Side-chain preferences of a minibinder against a bacterial Roadblock/LAMTOR2 domain protein

The starting design was a 93-residue minibinder that laid its third and fourth helices across the strands of a bacterial Roadblock/LAMTOR2 domain-containing protein. All structures and binding outcomes here were predicted by computation, and none was measured.

Target sequence: MITDKKGEAAVSDIEQWANRITTSVDAQMAASVYYDEDSSTYVLRLAKGNRVLLFRLSEAQVQTREREEECEKTLRGKIKGLSS

Starting binder sequence: MKELIKEFKKFLKEELLKEFEEGNPLAEYIKNSPEMIEFFVKVFDSYLRDGFIPKTKEDLKEVAALVVDEGFNVIDPKEYEEEFKEAVKKYLQ

The two are predicted to dock like this:
Amino acid sequence: MITDKKGEAAVSDIEQWANRITTSVDAQMAASVYYDEDSSTYVLRLAKGNRVLLFRLSEAQVQTREREEECEKTLRGKIKGLSS
Amino acid sequence: MKELIKEFKKFLKEELLKEFEEGNPLAEYIKNSPEMIEFFVKVFDSYLRDGFIPKTKEDLKEVAALVVDEGFNVIDPKEYEEEFKEAVKKYLQ
């Protein structure tokens, strides 16, 4: 489970989770996370230099223990697509 | 802004049609659901806030494809099984 928190309170947990994975794939890449109230999703902003990719997770995705592995797998794929 | 969102919705529906033709029946439910279309508009708005400002129709098509990919990443088909069954039921009536 990425976090047991809800809403904006979970942002720090998700950001720590995302940065662990992001740096393990590409050390020159950084992730920042914010909660988008309008869509009720967490937005992970992945950046390498001037290249930026958004990766989005729902509250259910971050709070469901059984879904963490698939979320990580998808995130790793997005990171590799951004890496040159 | 109203014209940009109108054009985005046009390309969004084109992308959803492609998803349906590729074997994703949930895409047809979404295309005909105003609430789901507005969810995708909210995702598009977040792209604009992050600096993904389309300058051309080609840019907008690219952003719409990204929005569709992200939307389907966060939408759980199991949560919409009842809506899909209900839509099929109405079709058979």

On the binder's third helix, Phe39 rested against target Ser39 and Thr41, while Lys42 met the target loop at Asp38 and Ser39. Binder Val43 and Ser46 contacted target Arg56, and binder Arg49 formed salt bridges with target Asp36 and Asp38. Binder Tyr47, Asp50 and the loop residue Phe52 gathered around target Leu54. From the fourth helix, Glu70, Asn73 and Val74 lined the target strand running from Leu54 to Leu57, while binder Asp69 and Asp76 paired with target Lys78 and Arg67, respectively. This was the initial working design, the best so far, on which mutations were made and against which they were judged.

The first design put arginine in place of Lys42, tyrosine in place of Phe52 and glutamine in place of Asp69. It underperformed badly in silico, and no reliable complex emerged. The mutations enlarged the charged group beside target Asp38, added a hydroxyl by the hydrophobic target residues Val52 and Leu54, and removed the charge facing target Lys78. Any of these could have contributed.

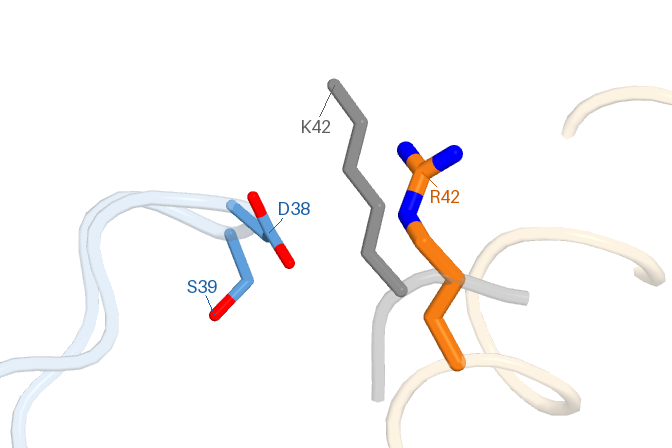
Arginine in place of binder Lys42 near target Asp38 and Ser39, with the old side chain gray, the new one orange and target residues blue. These views use one predicted model apiece and draw its polar contacts as dashes; only those that persist from model to model count as bonds in the text.

Leucine in place of Lys42, made alone, was predicted to be harmful. The lysine had lain against target Asp38 and Ser39 and donated a hydrogen bond to the Asp38 backbone. The variant could not be placed with confidence, but leucine offers neither a side-chain donor nor a positive charge, so it probably suited this polar, acidic loop less well.

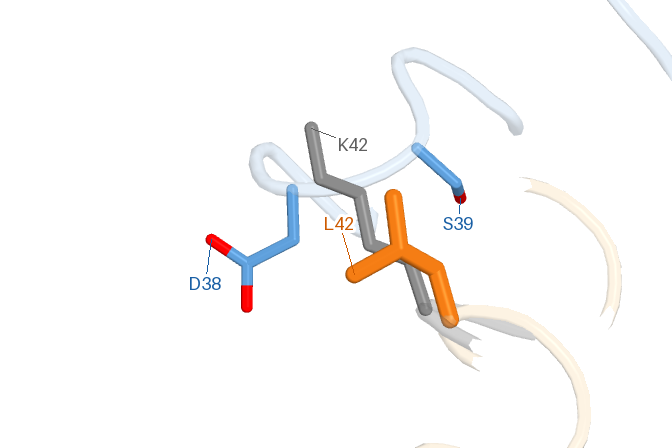
Leucine in place of binder Lys42, beside target Asp38 and Ser39.

With lysine in place of Ser46, the next design underperformed by a wide margin in silico. The small serine on the third helix had hydrogen-bonded to target Arg56. A long, positive side chain there may have both crowded and repelled the arginine, although there was no dependable bound structure to confirm it.

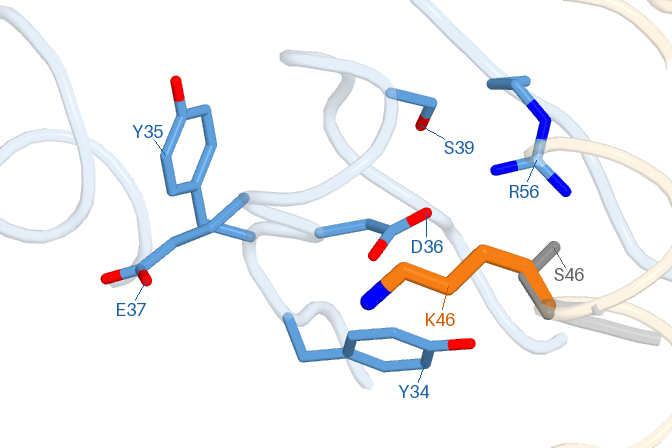
Lysine in place of binder Ser46, overlaid on the earlier design's pose near target Tyr34, Asp36 and Arg56.

Alanine in place of Val74 was predicted to be very harmful. Valine had nestled against target Arg56 and Leu57 from the fourth helix, and without it the binder's position became uncertain. Alanine's lone methyl group was probably too short to cover that part of the strand.

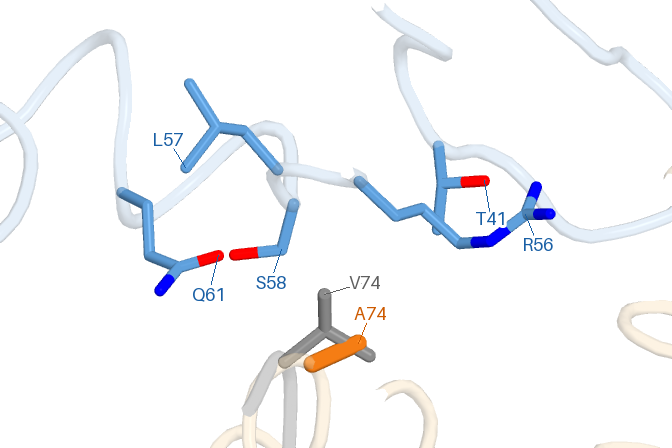
Alanine in place of binder Val74, overlaid on the earlier design's pose near target Arg56, Leu57 and Ser58.

The following design combined glutamate in place of Asp69, glutamine in place of Glu70 and glutamate in place of Asp76. It underperformed in silico and gave no trustworthy binding geometry. The original acids had formed salt bridges with target Lys78, Arg56 and Arg67, respectively. Neutralizing the partner of Arg56 was a plausible cost, but it could not be separated from the lengthening of the other acids.

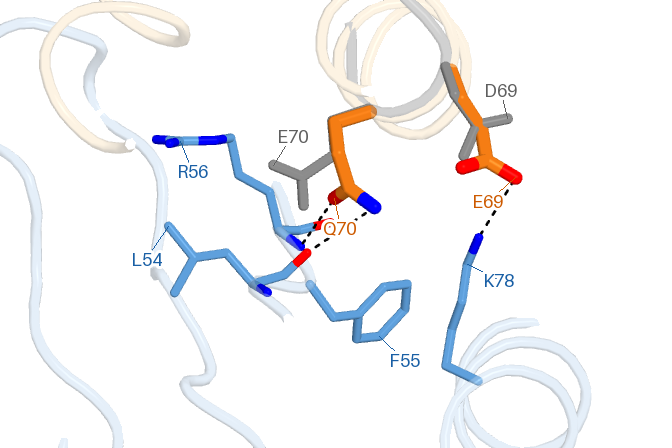
Glutamine in place of binder Glu70 and glutamate in place of Asp69, with target Leu54, Phe55, Arg56 and Lys78.

Tyrosine in place of Asp50 was predicted to be harmful. The aspartate, on the third helix, had hydrogen-bonded to target Tyr34 and fitted against both that ring and target Leu54. No convincing complex was obtained with tyrosine, whose bulk may have been hard to accommodate where a short polar group had sat.

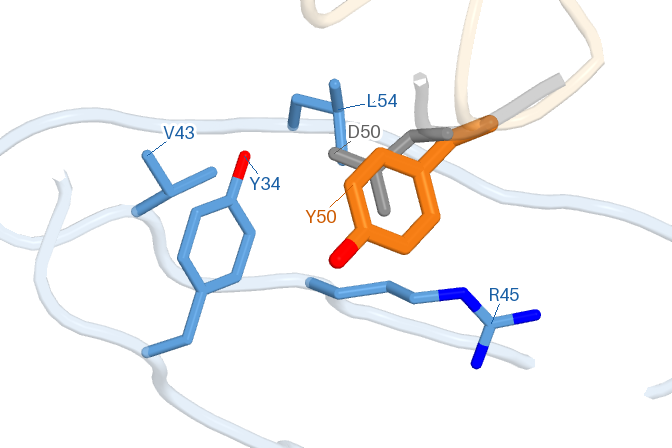
Tyrosine in place of binder Asp50, among target Tyr34, Val43, Arg45 and Leu54.

A design with aspartate in place of Glu70 outperformed the start in silico and became the working design. Glutamate had touched target Leu54 and Phe55, hydrogen-bonded to the backbone of Phe55 and Arg56, and formed a salt bridge with Arg56. Aspartate, one methylene shorter, kept the salt bridge and the backbone bond to Arg56 and now lay against Phe55 and Arg56. Binder Tyr47 also gained a hydrogen bond to the backbone of target Leu54. The shorter acid may have left room for that tyrosine to reach the strand while preserving the charge pair.

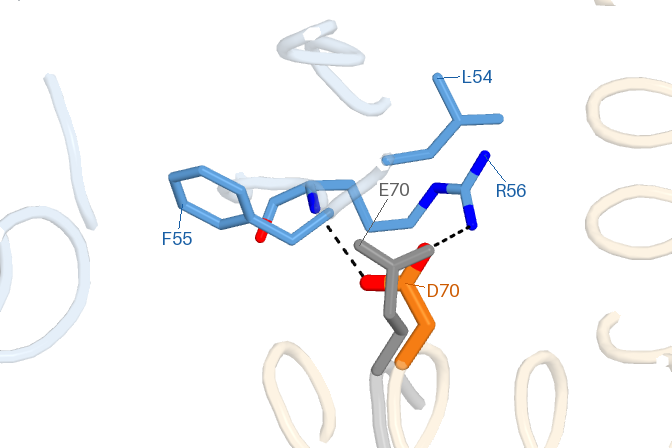
Aspartate in place of binder Glu70, alongside target Leu54, Phe55 and Arg56.

Tryptophan in place of the new Asp70 was predicted to be severely harmful. It removed the carboxylate that had engaged both the side chain and the backbone of target Arg56, and the prediction no longer settled on a bound arrangement. Lost charge and the bulk of the indole ring were both likely causes.

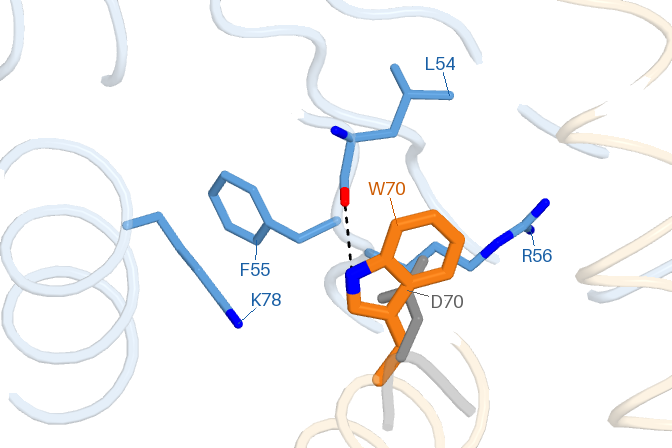
Tryptophan in place of binder Asp70, with target Leu54, Phe55, Arg56 and Lys78.

Glutamate in place of Asp50 was predicted to be harmless, leaving the design about level, and it was not carried forward. The longer acid retained the hydrogen bond to target Tyr34 and the contacts with Tyr34 and Leu54, and it reached target Arg45 to form a salt bridge. That pairing brought no net benefit, perhaps because ordering a more flexible side chain and stripping water from the charges offset the attraction.

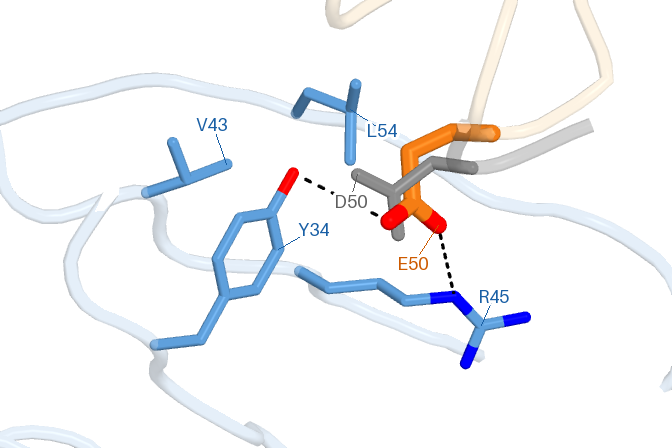
Glutamate in place of binder Asp50, near target Tyr34, Val43, Arg45 and Leu54.

Next came valine in place of Phe52, which underperformed heavily in silico. From the loop after the third helix, the phenyl ring had covered target Val52 and Leu54. Valine is also hydrophobic but has much less reach, and probably could not span this patch. The variant's placement was too uncertain to show its contacts.

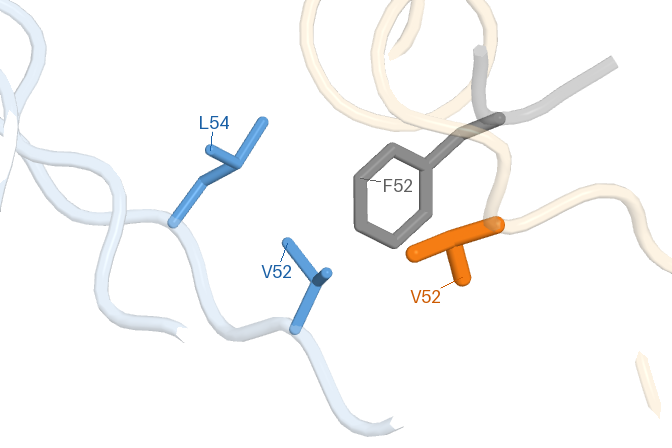
Valine in place of binder Phe52, opposite target Val52 and Leu54.

Phenylalanine in place of Val43, leucine in place of Phe52 and glutamate in place of Asp69 were together predicted to be very harmful. They added bulk beside target Arg56, took the ring away from target Val52 and Leu54, and lengthened the partner of target Lys78. No reliable complex resulted. The loss was consistent with a need for phenylalanine at binder position 52, but this design did not isolate that mutation.

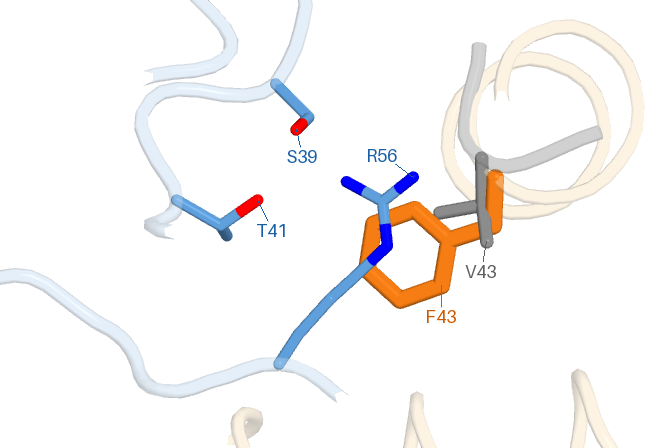
Phenylalanine in place of binder Val43, with target Ser39, Thr41 and Arg56.

Asparagine in place of Asp50 was predicted to be helpful, and it joined Asp70 in the working design. The amide kept the hydrogen bond to target Tyr34 and the contact with Leu54, though it no longer packed against Tyr34. Elsewhere, binder Asp45 came close to the like-charged target Asp38. These contacts did not readily explain the gain. One possibility is that a compact, neutral polar group was easier to bury beside a leucine than an acid had been.

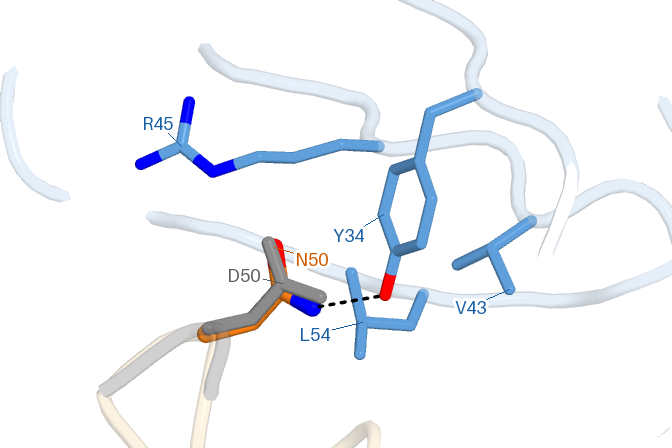
Asparagine in place of binder Asp50, surrounded by target Tyr34, Val43, Arg45 and Leu54.

A design carrying tyrosine in place of Phe39, glutamate in place of Asn50 and lysine in place of Glu62 underperformed in silico. Tyrosine touched target Ser39 as phenylalanine had, and position 62, on the fourth helix, made no lasting target contact in either form. Glu50 stayed against target Leu54 but exchanged the hydrogen bond to Tyr34 for a salt bridge with Arg45, while binder Asp76 gained packing against target Arg67. Giving up Asn50 could account for the decline, since glutamate had earlier only matched aspartate, but the other mutations may have shared in it.

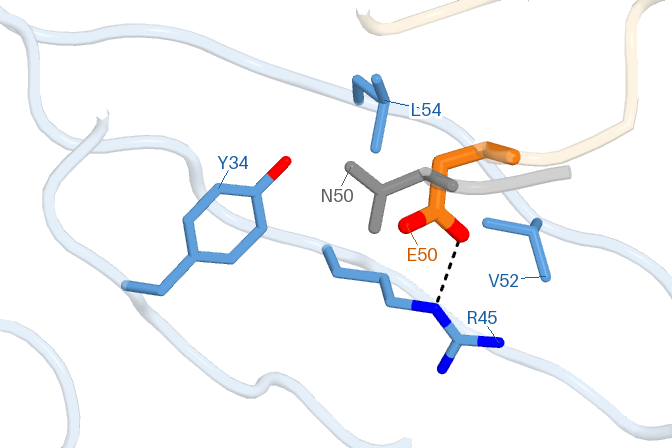
Glutamate in place of binder Asn50, with target Tyr34, Arg45, Val52 and Leu54.

Phenylalanine in place of Asp70 was predicted to be strongly harmful, leaving the bound position unresolved. A phenyl ring could supply neither the salt bridge to target Arg56 nor the hydrogen bond to its backbone. As with tryptophan, the result suggested that aromatic surface was a poor substitute for a short acid.

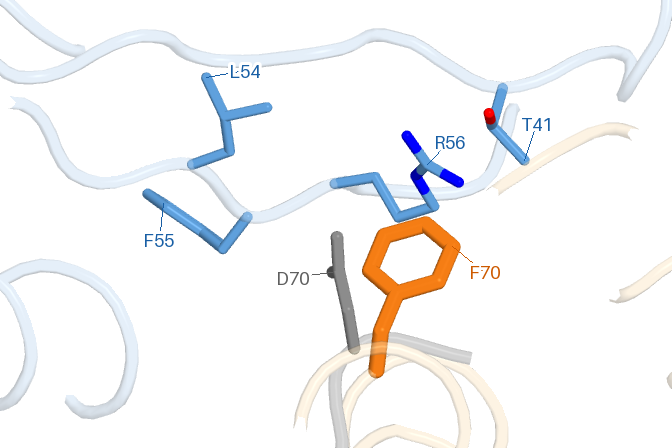
Phenylalanine in place of binder Asp70, overlaid on the earlier design's pose with target Thr41, Leu54, Phe55 and Arg56.

Valine in place of Asn50, leucine in place of Asp69 and asparagine in place of Asp76 made up the next design, which greatly underperformed in silico. The mutations removed the group that had hydrogen-bonded to target Tyr34 and the charges that had paired with target Lys78 and Arg67. Polar complementarity probably suffered, but no credible complex was available and the individual costs were unknown.

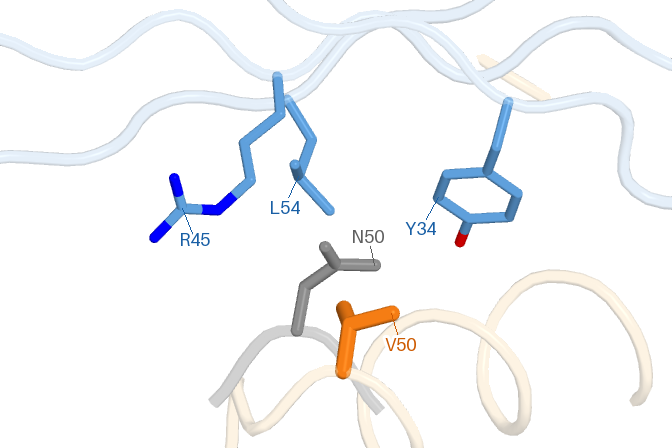
Valine in place of binder Asn50, overlaid on the earlier design's pose near target Tyr34, Arg45 and Leu54.

Leucine in place of Glu28, lysine in place of Asp45 and leucine in place of Phe72 were then combined. This design greatly outperformed the working design in silico and replaced it. Positions 28 and 72, on the second and fourth helices, had no persistent target contact before or after. On the third helix, Asp45 had sat near target Asp38, whereas lysine only grazed that residue. Binder Phe39 regained contact with target Thr41, while binder Lys42 lost its hydrogen bond to the Asp38 backbone and binder Val74 lost a contact with target Ser58. Relief of charge repulsion was a plausible contributor, but the leucines might also have acted through the binder's own fold, and no mutation could be credited alone.

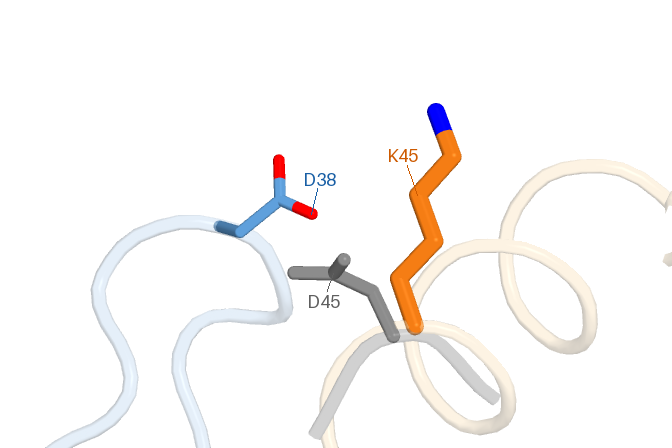
Lysine in place of binder Asp45, next to target Asp38.

The combination of asparagine in place of Arg49, tryptophan in place of Asn50 and glutamine in place of Asn73 was predicted to be very harmful. Position 49 lost its salt bridge with target Asp36 and found no stable replacement. Trp50 kept the hydrogen bond to target Tyr34 and spread over Tyr34, Arg45 and Leu54. Gln73 preserved the existing bonds to target Arg56 and Gln61, added a further bond to Gln61 and touched target Thr74. The added contacts did not make a better design, possibly because the lost salt bridge or the strain of fitting larger side chains outweighed them.

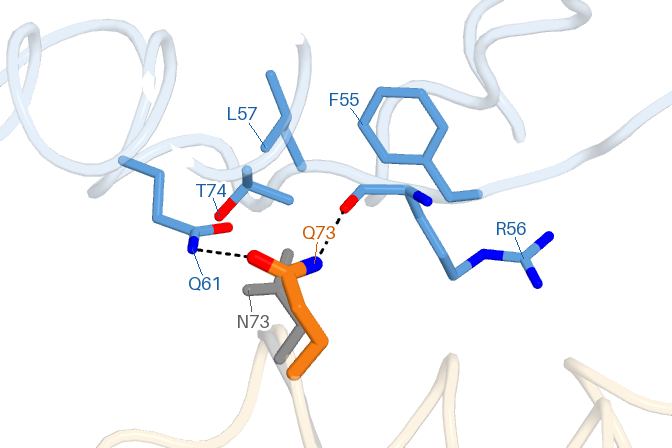
Glutamine in place of binder Asn73, with target Arg56, Leu57, Gln61 and Thr74.

With tyrosine in place of Val74, the design underperformed sharply in silico. The ring kept valine's contacts with target Arg56 and Leu57 and extended to Thr41 and Ser58. However, binder Asn73 lost its hydrogen bonds to target Gln61 and the Arg56 backbone, and binder Phe39 came away from target Ser39. Tyrosine seemed to make room for itself at their expense. Taken with the alanine result, this pointed to a narrow size preference.

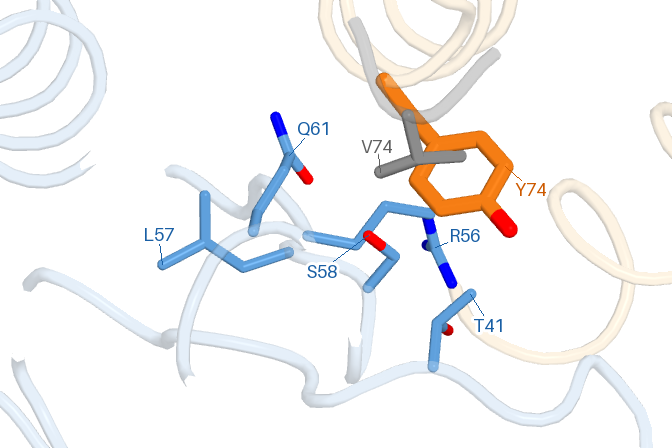
Tyrosine in place of binder Val74, among target Thr41, Arg56, Leu57, Ser58 and Gln61.

Leucine in place of Asp70 was predicted to be highly harmful, and no well-defined complex remained. Leucine branches much as aspartate does, but cannot reproduce its salt bridge or hydrogen bond with target Arg56. The losses at this position therefore probably reflected missing polar chemistry and not just excess size.

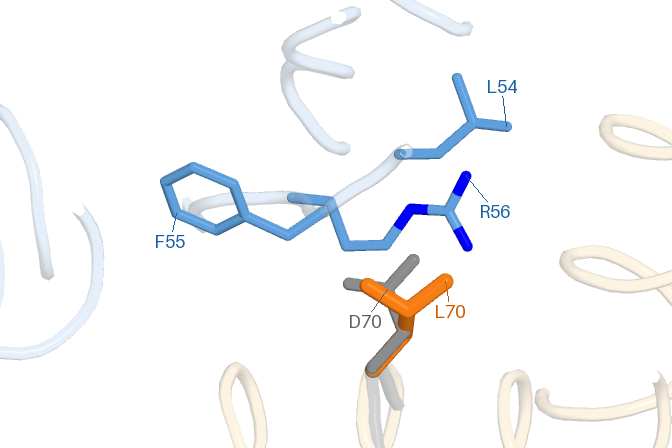
Leucine in place of binder Asp70, overlaid on the earlier design's pose beside target Leu54, Phe55 and Arg56.

The best design overall carried leucine in place of Glu28, lysine in place of Asp45, asparagine in place of Asp50, aspartate in place of Glu70 and leucine in place of Phe72. It far outperformed the starting design in silico, and its interface was predicted with confidence.

Final binder sequence: MKELIKEFKKFLKEELLKEFEEGNPLALYIKNSPEMIEFFVKVFKSYLRNGFIPKTKEDLKEVAALVVDDGLNVIDPKEYEEEFKEAVKKYLQ

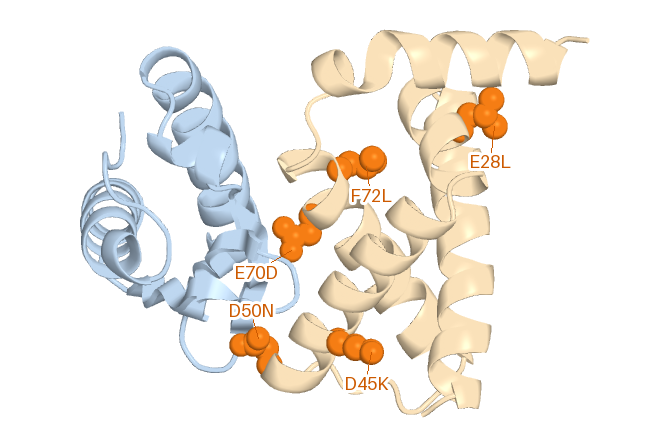
The whole final complex, with the target pale blue, the binder pale orange and the side chains that differ from the start as orange spheres.

The predictions favored a binder organized around the target strand from Leu54 to Leu57, especially Arg56. Binder position 70 did best with aspartate, which engaged both the charge and the backbone of that arginine. Glutamate served less well, and leucine or aromatic rings fared far worse. Around it, the predictions favored keeping the small Ser46 and the medium-sized Val74, with Val43, Tyr47 and Asn73 completing the contacts along the strand. The target's hydrophobic Val52 and Leu54 were best covered by binder Phe52, and target Tyr34 was best met by a compact, neutral asparagine at binder position 50.

Toward the edges, the favored design faced target Asp36 and Asp38 with the basic Lys42, Lys45 and Arg49, rested Phe39 on target Ser39 and Thr41, and paired Asp69 with target Lys78. Of these binder positions, only 42 was varied alone, and Lys45 was supported only in company with Leu28 and Leu72. The predictions argued against lysine at binder position 46, leucine at 42, large rings at 50 or 74, and smaller side chains at 52 or 74. They generally favored preserving the polar contacts around target Arg56 over adding bulk to touch more of the target.